# A helical minibinder on the aromatic face of a cupin

A tryptophan near the end of the target chain was the most distinctive residue of this site, with all three helices of the starting minibinder reaching it. The target was a bacterial cupin, possibly one domain of a larger protein. Its binding site consisted of strands rich in aromatic side chains, bordered by more polar loops.

Target sequence: MSVDQHTHDQHTDGQNTDGQHQRTEQKSFSAPDETRSFERGVAEILTVGGTPIGRLTLQPGWRWSEHVKAIAGTELCEAPHFQYHVSGELGILMADGTELVARPGDVTSLPEGHDAWVIGDEPVVVVDWWGASNYAKP

Starting binder: GKKKKARLSERVVFRIFREFSKAMRKAVKKLAKKLGIPFDPNLSAEDQYYNYFKPRKGEEEFRRVSRRLRRKYLKLIERARRRA

Folding the sequences together gives this model.
Amino acid sequence: MSVDQHTHDQHTDGQNTDGQHQRTEQKSFSAPDETRSFERGVAEILTVGGTPIGRLTLQPGWRWSEHVKAIAGTELCEAPHFQYHVSGELGILMADGTELVARPGDVTSLPEGHDAWVIGDEPVVVVDWWGASNYAKP
Amino acid sequence: GKKKKARLSERVVFRIFREFSKAMRKAVKKLAKKLGIPFDPNLSAEDQYYNYFKPRKGEEEFRRVSRRLRRKYLKLIERARRRA
Repeated sequence: MSVDQHTHDQHTDGQNTDGQHQRTEQKSFSAPDETRSFERGVAEILTVGGTPIGRLTLQPGWRWSEHVKAIAGTELCEAPHFQYHVSGELGILMADGTELVARPGDVTSLPEGHDAWVIGDEPVVVVDWWGASNYAKP
Repeated sequence: GKKKKARLSERVVFRIFREFSKAMRKAVKKLAKKLGIPFDPNLSAEDQYYNYFKPRKGEEEFRRVSRRLRRKYLKLIERARRRA
């Protein structure tokens, strides 16, 4: 992790790597760039090096089809995910009928079209590199 | 085999995720040029999708690129974790 060094200066915001030297950035989910709350859950977004990274915290009793579906307006979650499971156990049902349980340490790559729920009494925490910045948007 | 939750592998996994993010940005830039879709270098790959690709019927092509890259980088993560 790097210390943010030069905050007062630039015409370009250093968030894009294509034409400029990248800045050293340090951010924490304790002070997210965006927070999006929904019933029994929250998505916290950081943008680092031009890339959004999400931390989703999902409480016991959470289920996408119960608590997020009405917000999203789709039959199943259409946000693909590429994520690291930090804690808790997450049940996942894919549109094709495939079921899996994701546990701490697992990496999941989920295509569009799934339902998911927290198993047991421990909150689920995931860190997501794809899909989190637009999660639970109307 | 037992699932191995190597603590060293968290560091490697997060590095591979960062490489995935870089690859996505590069691939999205190429795809935008190929399809004649606008590209804003100040936006994330995900924002490019919602702002430019989806409204211009580029959704399927974008999602196919995303799936291909996620599959590639998941395999890299799996290989890295087996070595740990």

All structures and binding outcomes here came from computation, and none from measurement.

That tryptophan, Trp130, shared the target's strand surface with Phe82, Tyr84, Val107 and Trp129. Each candidate was built on the current lead, initially the starting binder, and compared with it.

## Helix 3 and the Phe82 surface

Were the binder to take on P41G + L74M, the predicted result would be essentially no change in binding. Met74 in helix 3 lay against the target's Phe82 and Val107 as Leu74 had, suggesting that either greasy side chain could serve. Loop position 41 only grazed the target as proline or glycine. Small contact gains in helix 1 came with one lost hydrogen bond from binder Glu46, and the starting binder remained the lead.

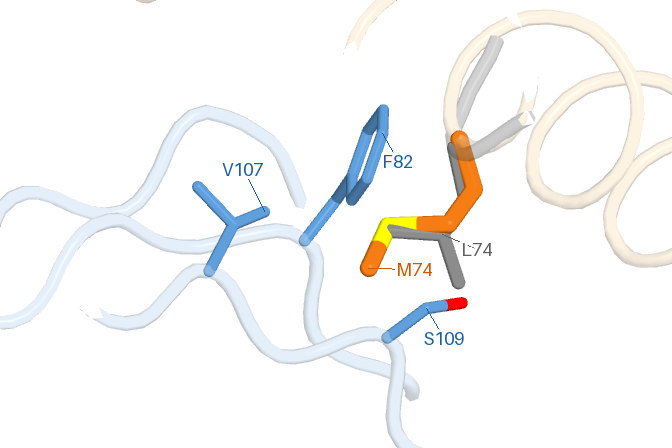
L74M beside target Phe82, Val107 and Ser109, with the old side chain gray, the new one orange and target residues blue. These views use one predicted model apiece and draw its polar contacts as dashes; only those that persist from model to model count as bonds in the text.

The binder bearing M24Y + R70D was predicted to underperform the current lead by a wide margin. Met24 in helix 1 had rested on the target's Trp130, while Arg70 in helix 3 had covered Phe82 and hydrogen-bonded to Ser109. The candidate could not be placed reliably. A rigid tyrosine might have crowded the tryptophan, or a short, charged aspartate might have suited the phenyl ring poorly.

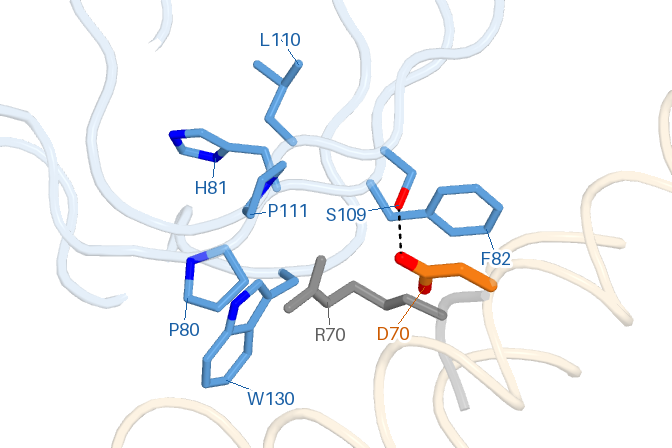
R70D with target His81, Phe82, Ser109 and Trp130.

For F62K + R81G, the computed outcome was a binder likely much looser than the current lead. In helix 3, Phe62 had supplied an aromatic partner for the target's Trp130, and Arg81 a hydrogen bond to the Gly105 backbone. No dependable pose emerged. Lysine put a charge where a ring had been, while glycine removed a side chain and tends to weaken helices, so either could have been responsible.

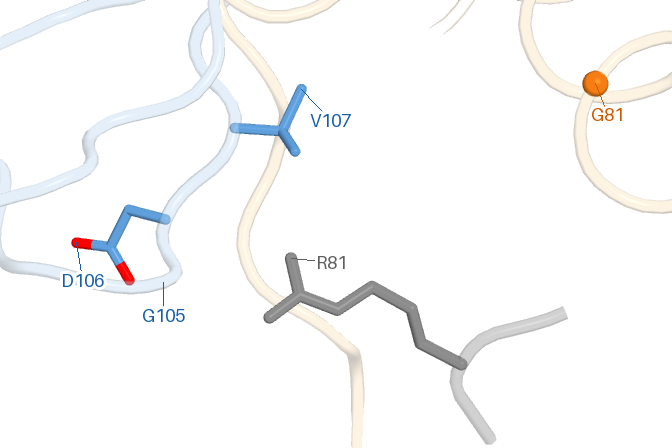
R81G, laid onto the earlier design's pose, near target Gly105, Asp106 and Val107.

## The polar rim and the aromatic strands

In terms of predicted binding, E10D + E46I + R63L was a step backward from the current lead. Asp10 in helix 1 kept the hydrogen bond to the target's Tyr84 but no longer lay against it. Ile46 in helix 2 still met Trp130 and Gly131, without glutamate's hydrogen bonds to Ser133 and Asn134. Leu63 in helix 3 touched Glu112 but could not replace arginine's salt bridge. Each replacement gave something up, and their shares of the loss could not be separated.

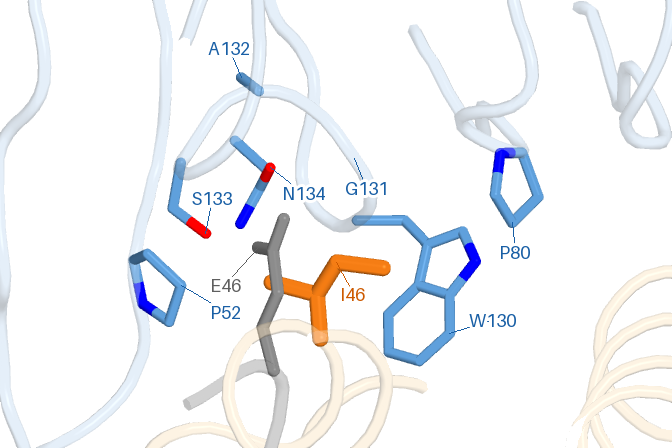
E46I beside target Trp130, Gly131, Ser133 and Asn134.

When K3Y + I77N was put into the binder, predicted affinity fell. Position 3, in the binder's opening loop, made no lasting target contact before or after. In helix 3, Ile77 had bridged the target's Phe82 and Val107, whereas Asn77 reached only the valine. A polar amide on this hydrophobic patch was the likelier cause, although it was not tested alone.

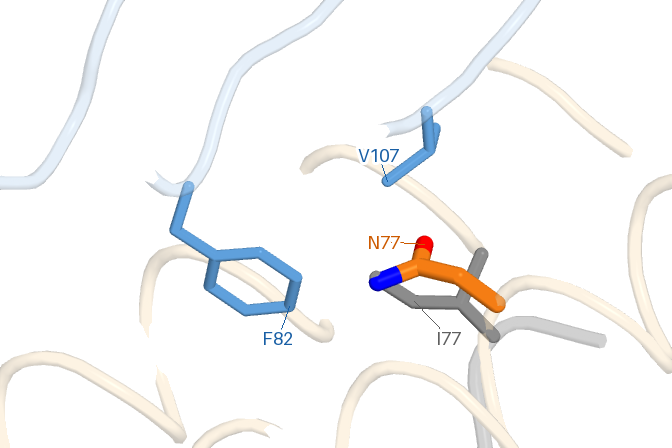
I77N next to target Phe82 and Val107.

Giving the binder F14Y + I77A resulted in a predicted loss of binding. Phe14 in helix 1 had nestled against the target's Tyr84 and Trp129, and Ile77 against Phe82 and Val107. The new arrangement was too uncertain to read. The added hydroxyl may have lacked room or a partner, and alanine probably left the patch under position 77 less covered.

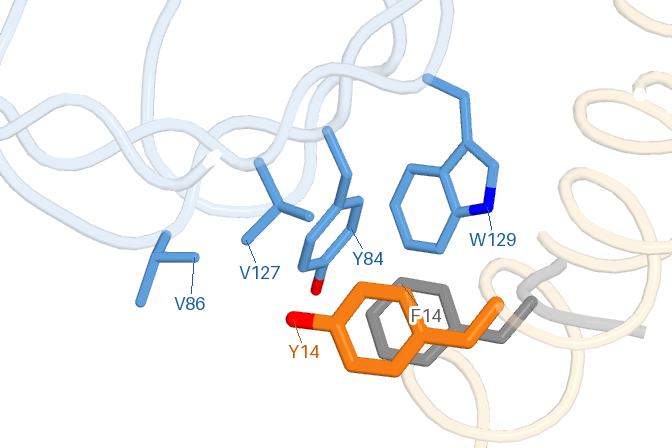
F14Y among target Tyr84, Val86, Val127 and Trp129.

The candidate carrying K5Y + R70N underperformed the current lead in the prediction. Position 5 in helix 1 had no consistent target contact as either residue. Asn70 merely brushed the target's Phe82 and Ser109, losing the packing and hydrogen bond of arginine. Together with the earlier aspartate, this suggested that position 70 needed length, with a carbon stem to cross the ring and a polar tip beyond it.

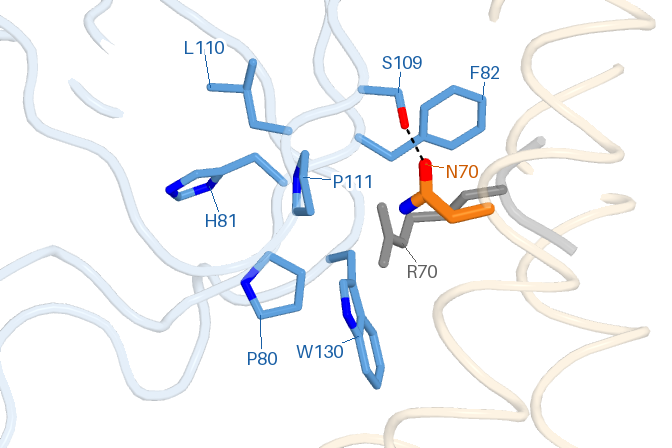
R70N with target His81, Phe82, Ser109 and Trp130.

F14L + F20E + R63K gave a binder predicted to be far looser than the current lead. Binder Phe14 had contacted the target's Tyr84 and Trp129, Phe20 had met Phe82, and Arg63 had paired with Glu112. The complex was not modelled with confidence. Lysine preserved the positive charge, so suspicion fell more on removing both rings from helix 1, especially with a carboxylate now facing a hydrophobic surface.

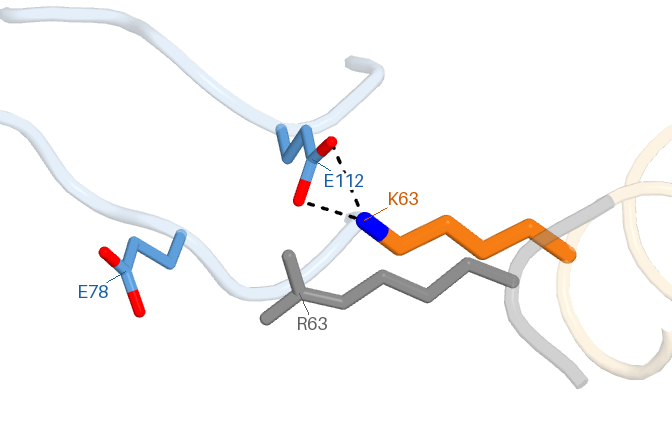
R63K near target Glu78 and Glu112.

For modelled binding, E10R + F14L was a setback relative to the current lead. Both replacements faced the target's Tyr84, which binder Glu10 had hydrogen-bonded and Phe14 had leaned on. With no trustworthy pose, the cause remained an inference: arginine reversed the charge and could not accept a hydrogen bond as glutamate can, while leucine offered less flat surface than phenylalanine.

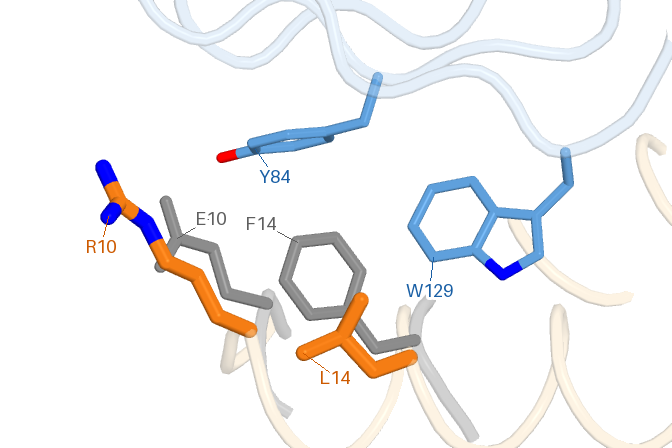
E10R + F14L, laid onto the earlier design's pose, beside target Tyr84 and Trp129.

## Helix 2 beside Trp130

With E46I + R71Q in the binder, predicted affinity rose, and this candidate became the current lead. Ile46 held on to the target's Trp130 but gave up glutamate's contacts with Gly131, Ser133 and Asn134. Position 71 in helix 3 had no persistent target contact in either form. Elsewhere, binder Phe17 picked up Tyr84 and Ser66 settled against Trp130. Closer aromatic packing may have helped, but the contacts did not clearly explain the gain. E46I had also appeared in a weaker candidate, so its own effect stayed uncertain.

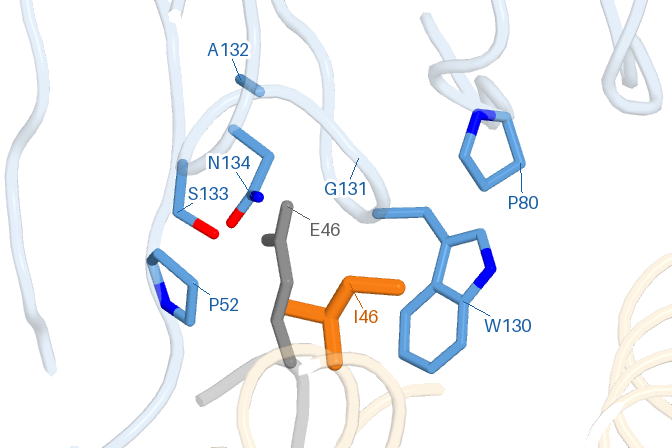
E46I with target Pro52, Trp130 and the Gly131 to Asn134 loop.

## Helix 1 across Tyr84 and Trp129

Adding F17Y + F20Q + I77R to the current lead resulted in a large predicted loss of binding. Binder Phe17 had been central, touching the target's Phe82, Gln83, Tyr84, Val107 and Trp129. Phe20 had spanned Phe82 and Trp130, and Ile77 had sat on Val107. No convincing pose remained. Each replacement brought a polar group to the hydrophobic core of the interface, where shedding water was probably costly.

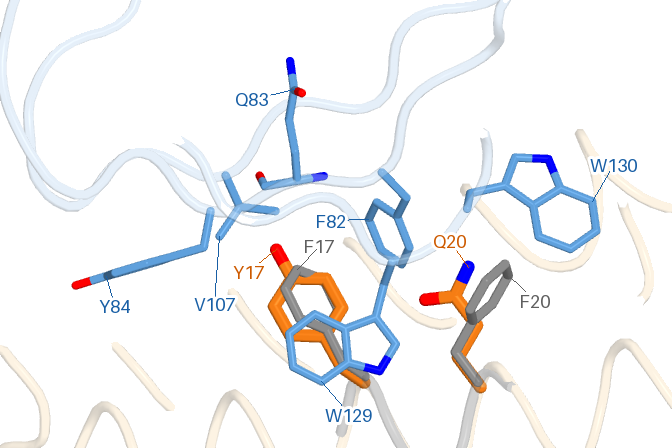
F17Y + F20Q, laid onto the earlier design's pose, with target Phe82, Tyr84, Val107, Trp129 and Trp130.

The binder bearing V13W + R18Y was computed to fall far short of the current lead. Val13 had fitted against the target's Tyr84 and Val107, but Trp13 kept only Tyr84. Position 18 skimmed Trp129 as arginine and made only glancing contacts with Val48, Gly49 and Trp129 as tyrosine. The larger rings bought no firm new contact, and the indole may have been too bulky for valine's place.

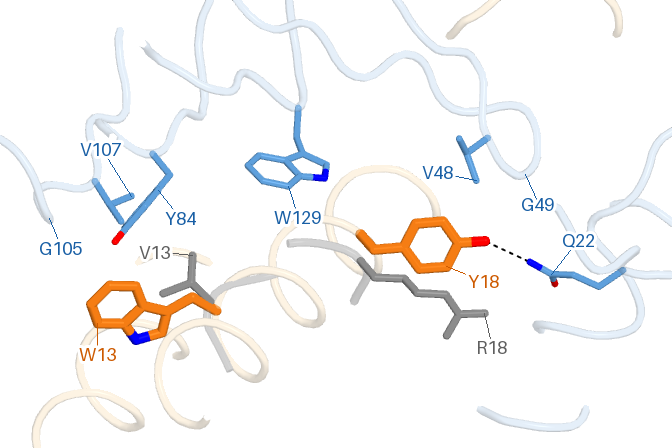
V13W + R18Y near target Val48, Gly49, Tyr84, Val107 and Trp129.

The predicted outcome for V13L + F17M + S44K was a much looser binder than the current lead. Leu13 retained valine's partners, and Lys44, in the loop before helix 2, kept the target's Pro52 while adding Ser133. Met17 still reached Phe82, Gln83 and Trp129 but lost Tyr84 and Val107. A flexible chain failing to fill the ring's space was the most visible explanation, though the other replacements could have contributed.

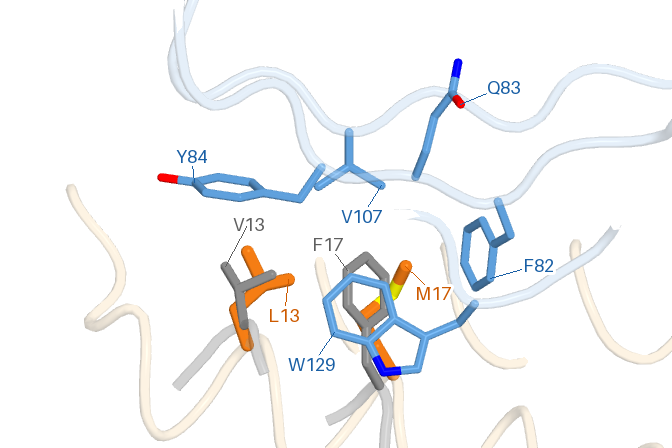
V13L + F17M among target Phe82, Gln83, Tyr84, Val107 and Trp129.

In expected binding, V13Y + Y73Q was a long step backward from the current lead. Binder Val13 had touched the target's Tyr84 and Val107, and Tyr73 in helix 3 had rested on Phe82. The candidate's placement was unreliable. Every enlargement at position 13 had accompanied a large loss, consistent with limited room, but removing a ring from beside Phe82 was also a plausible cause.

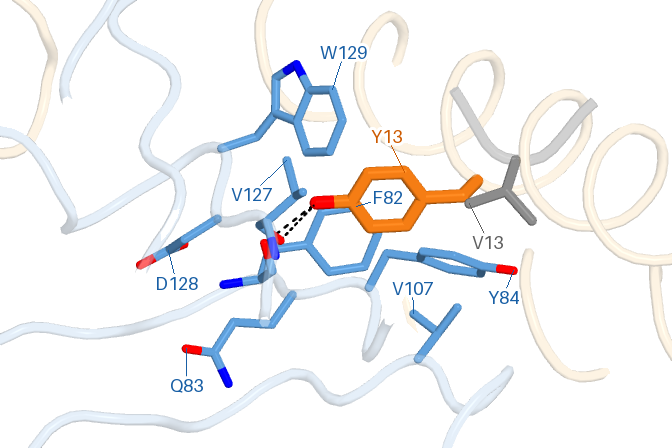
V13Y with target Phe82, Tyr84, Val107 and Trp129.

## Backbone groups along the edges of the site

When S21Q + I46E + S66N went into the binder, predicted affinity rose, and the replacements were carried forward as the current lead. Gln21 in helix 1 kept serine's contact with the target's Thr51 and added hydrogen bonds to the backbones of Pro52 and Trp129. The restored Glu46 lay along Trp130, Gly131 and Ser133, hydrogen-bonding to the Gly131 backbone. Asn66 in helix 3 stayed against Trp130 but lost serine's hydrogen bond to it.

Nearby, binder Arg18 engaged Trp129 and the Val48 backbone, and Arg25 bonded to the Gly50 backbone, while Phe17 lost Gln83. The added backbone hydrogen bonds offered a reasonable explanation, with no single replacement isolated.

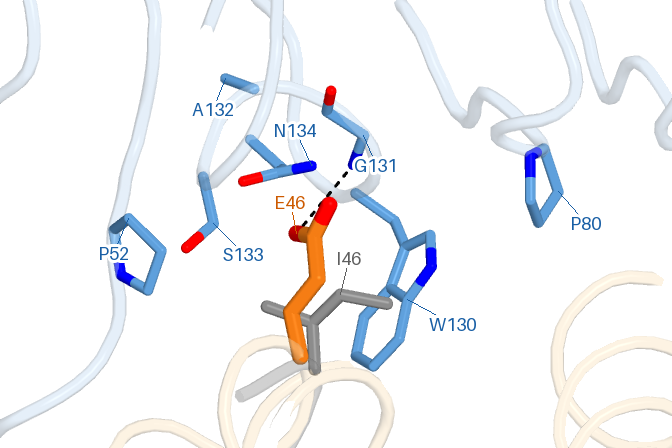
I46E beside target Trp130, Gly131, Ser133 and Asn134.

Were the current lead to take on L76R + R81Q, predicted binding would stay about the same. Position 76 in helix 3 made no regular target contact as leucine or arginine. Gln81 preserved the hydrogen bond to the target's Gly105 backbone, suggesting that a neutral amide could do arginine's job there. The pair was not retained.

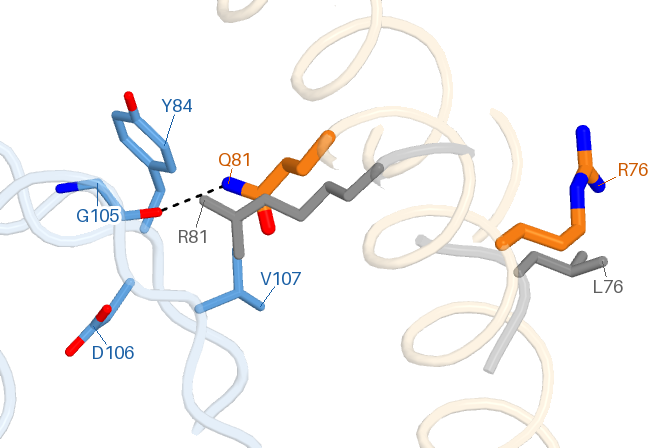
L76R + R81Q with target Tyr84, Gly105, Asp106 and Val107.

## What the site asked of a binder

The best design overall carried S21Q + S66N + R71Q, with position 46 back at its original glutamate. It was predicted to bind far better than the starting binder, through a confidently modelled interface.

Final binder: GKKKKARLSERVVFRIFREFQKAMRKAVKKLAKKLGIPFDPNLSAEDQYYNYFKPRKGEEEFRRVNRRLRQKYLKLIERARRRA

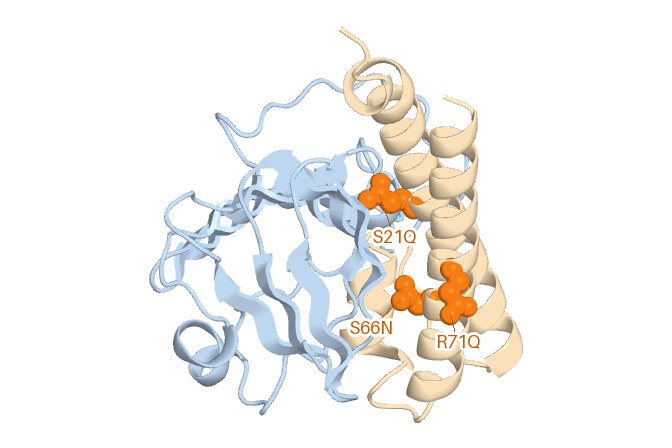
The whole final complex, with the target pale blue, the binder pale orange and side chains that differ from the start as orange spheres.

The predictions favored a hydrophobic core over the target's aromatic strands: binder Phe14 against Tyr84 and Trp129, Phe17 among those rings and Phe82, and Phe20, Met24 and Phe62 around Trp130. They also favored keeping Val13 small, Tyr73 on Phe82, and aliphatic side chains at 74 and 77 over Val107, with leucine or methionine acceptable at 74.

Around that core, they favored polar side chains long enough to reach a partner: binder Glu10 to Tyr84, Arg63 to Glu112, and Arg70 across Phe82 to Ser109. Target backbone groups were met by Arg18, Gln21, Arg25, Glu46 and either arginine or glutamine at 81, although position 46 also tolerated isoleucine.

The predictions disfavored polar or charged groups in the core, swapping out its phenylalanines, added bulk at 13 and short side chains at 70. Because replacements always came in combination, these patterns were better supported than the verdict on any one residue.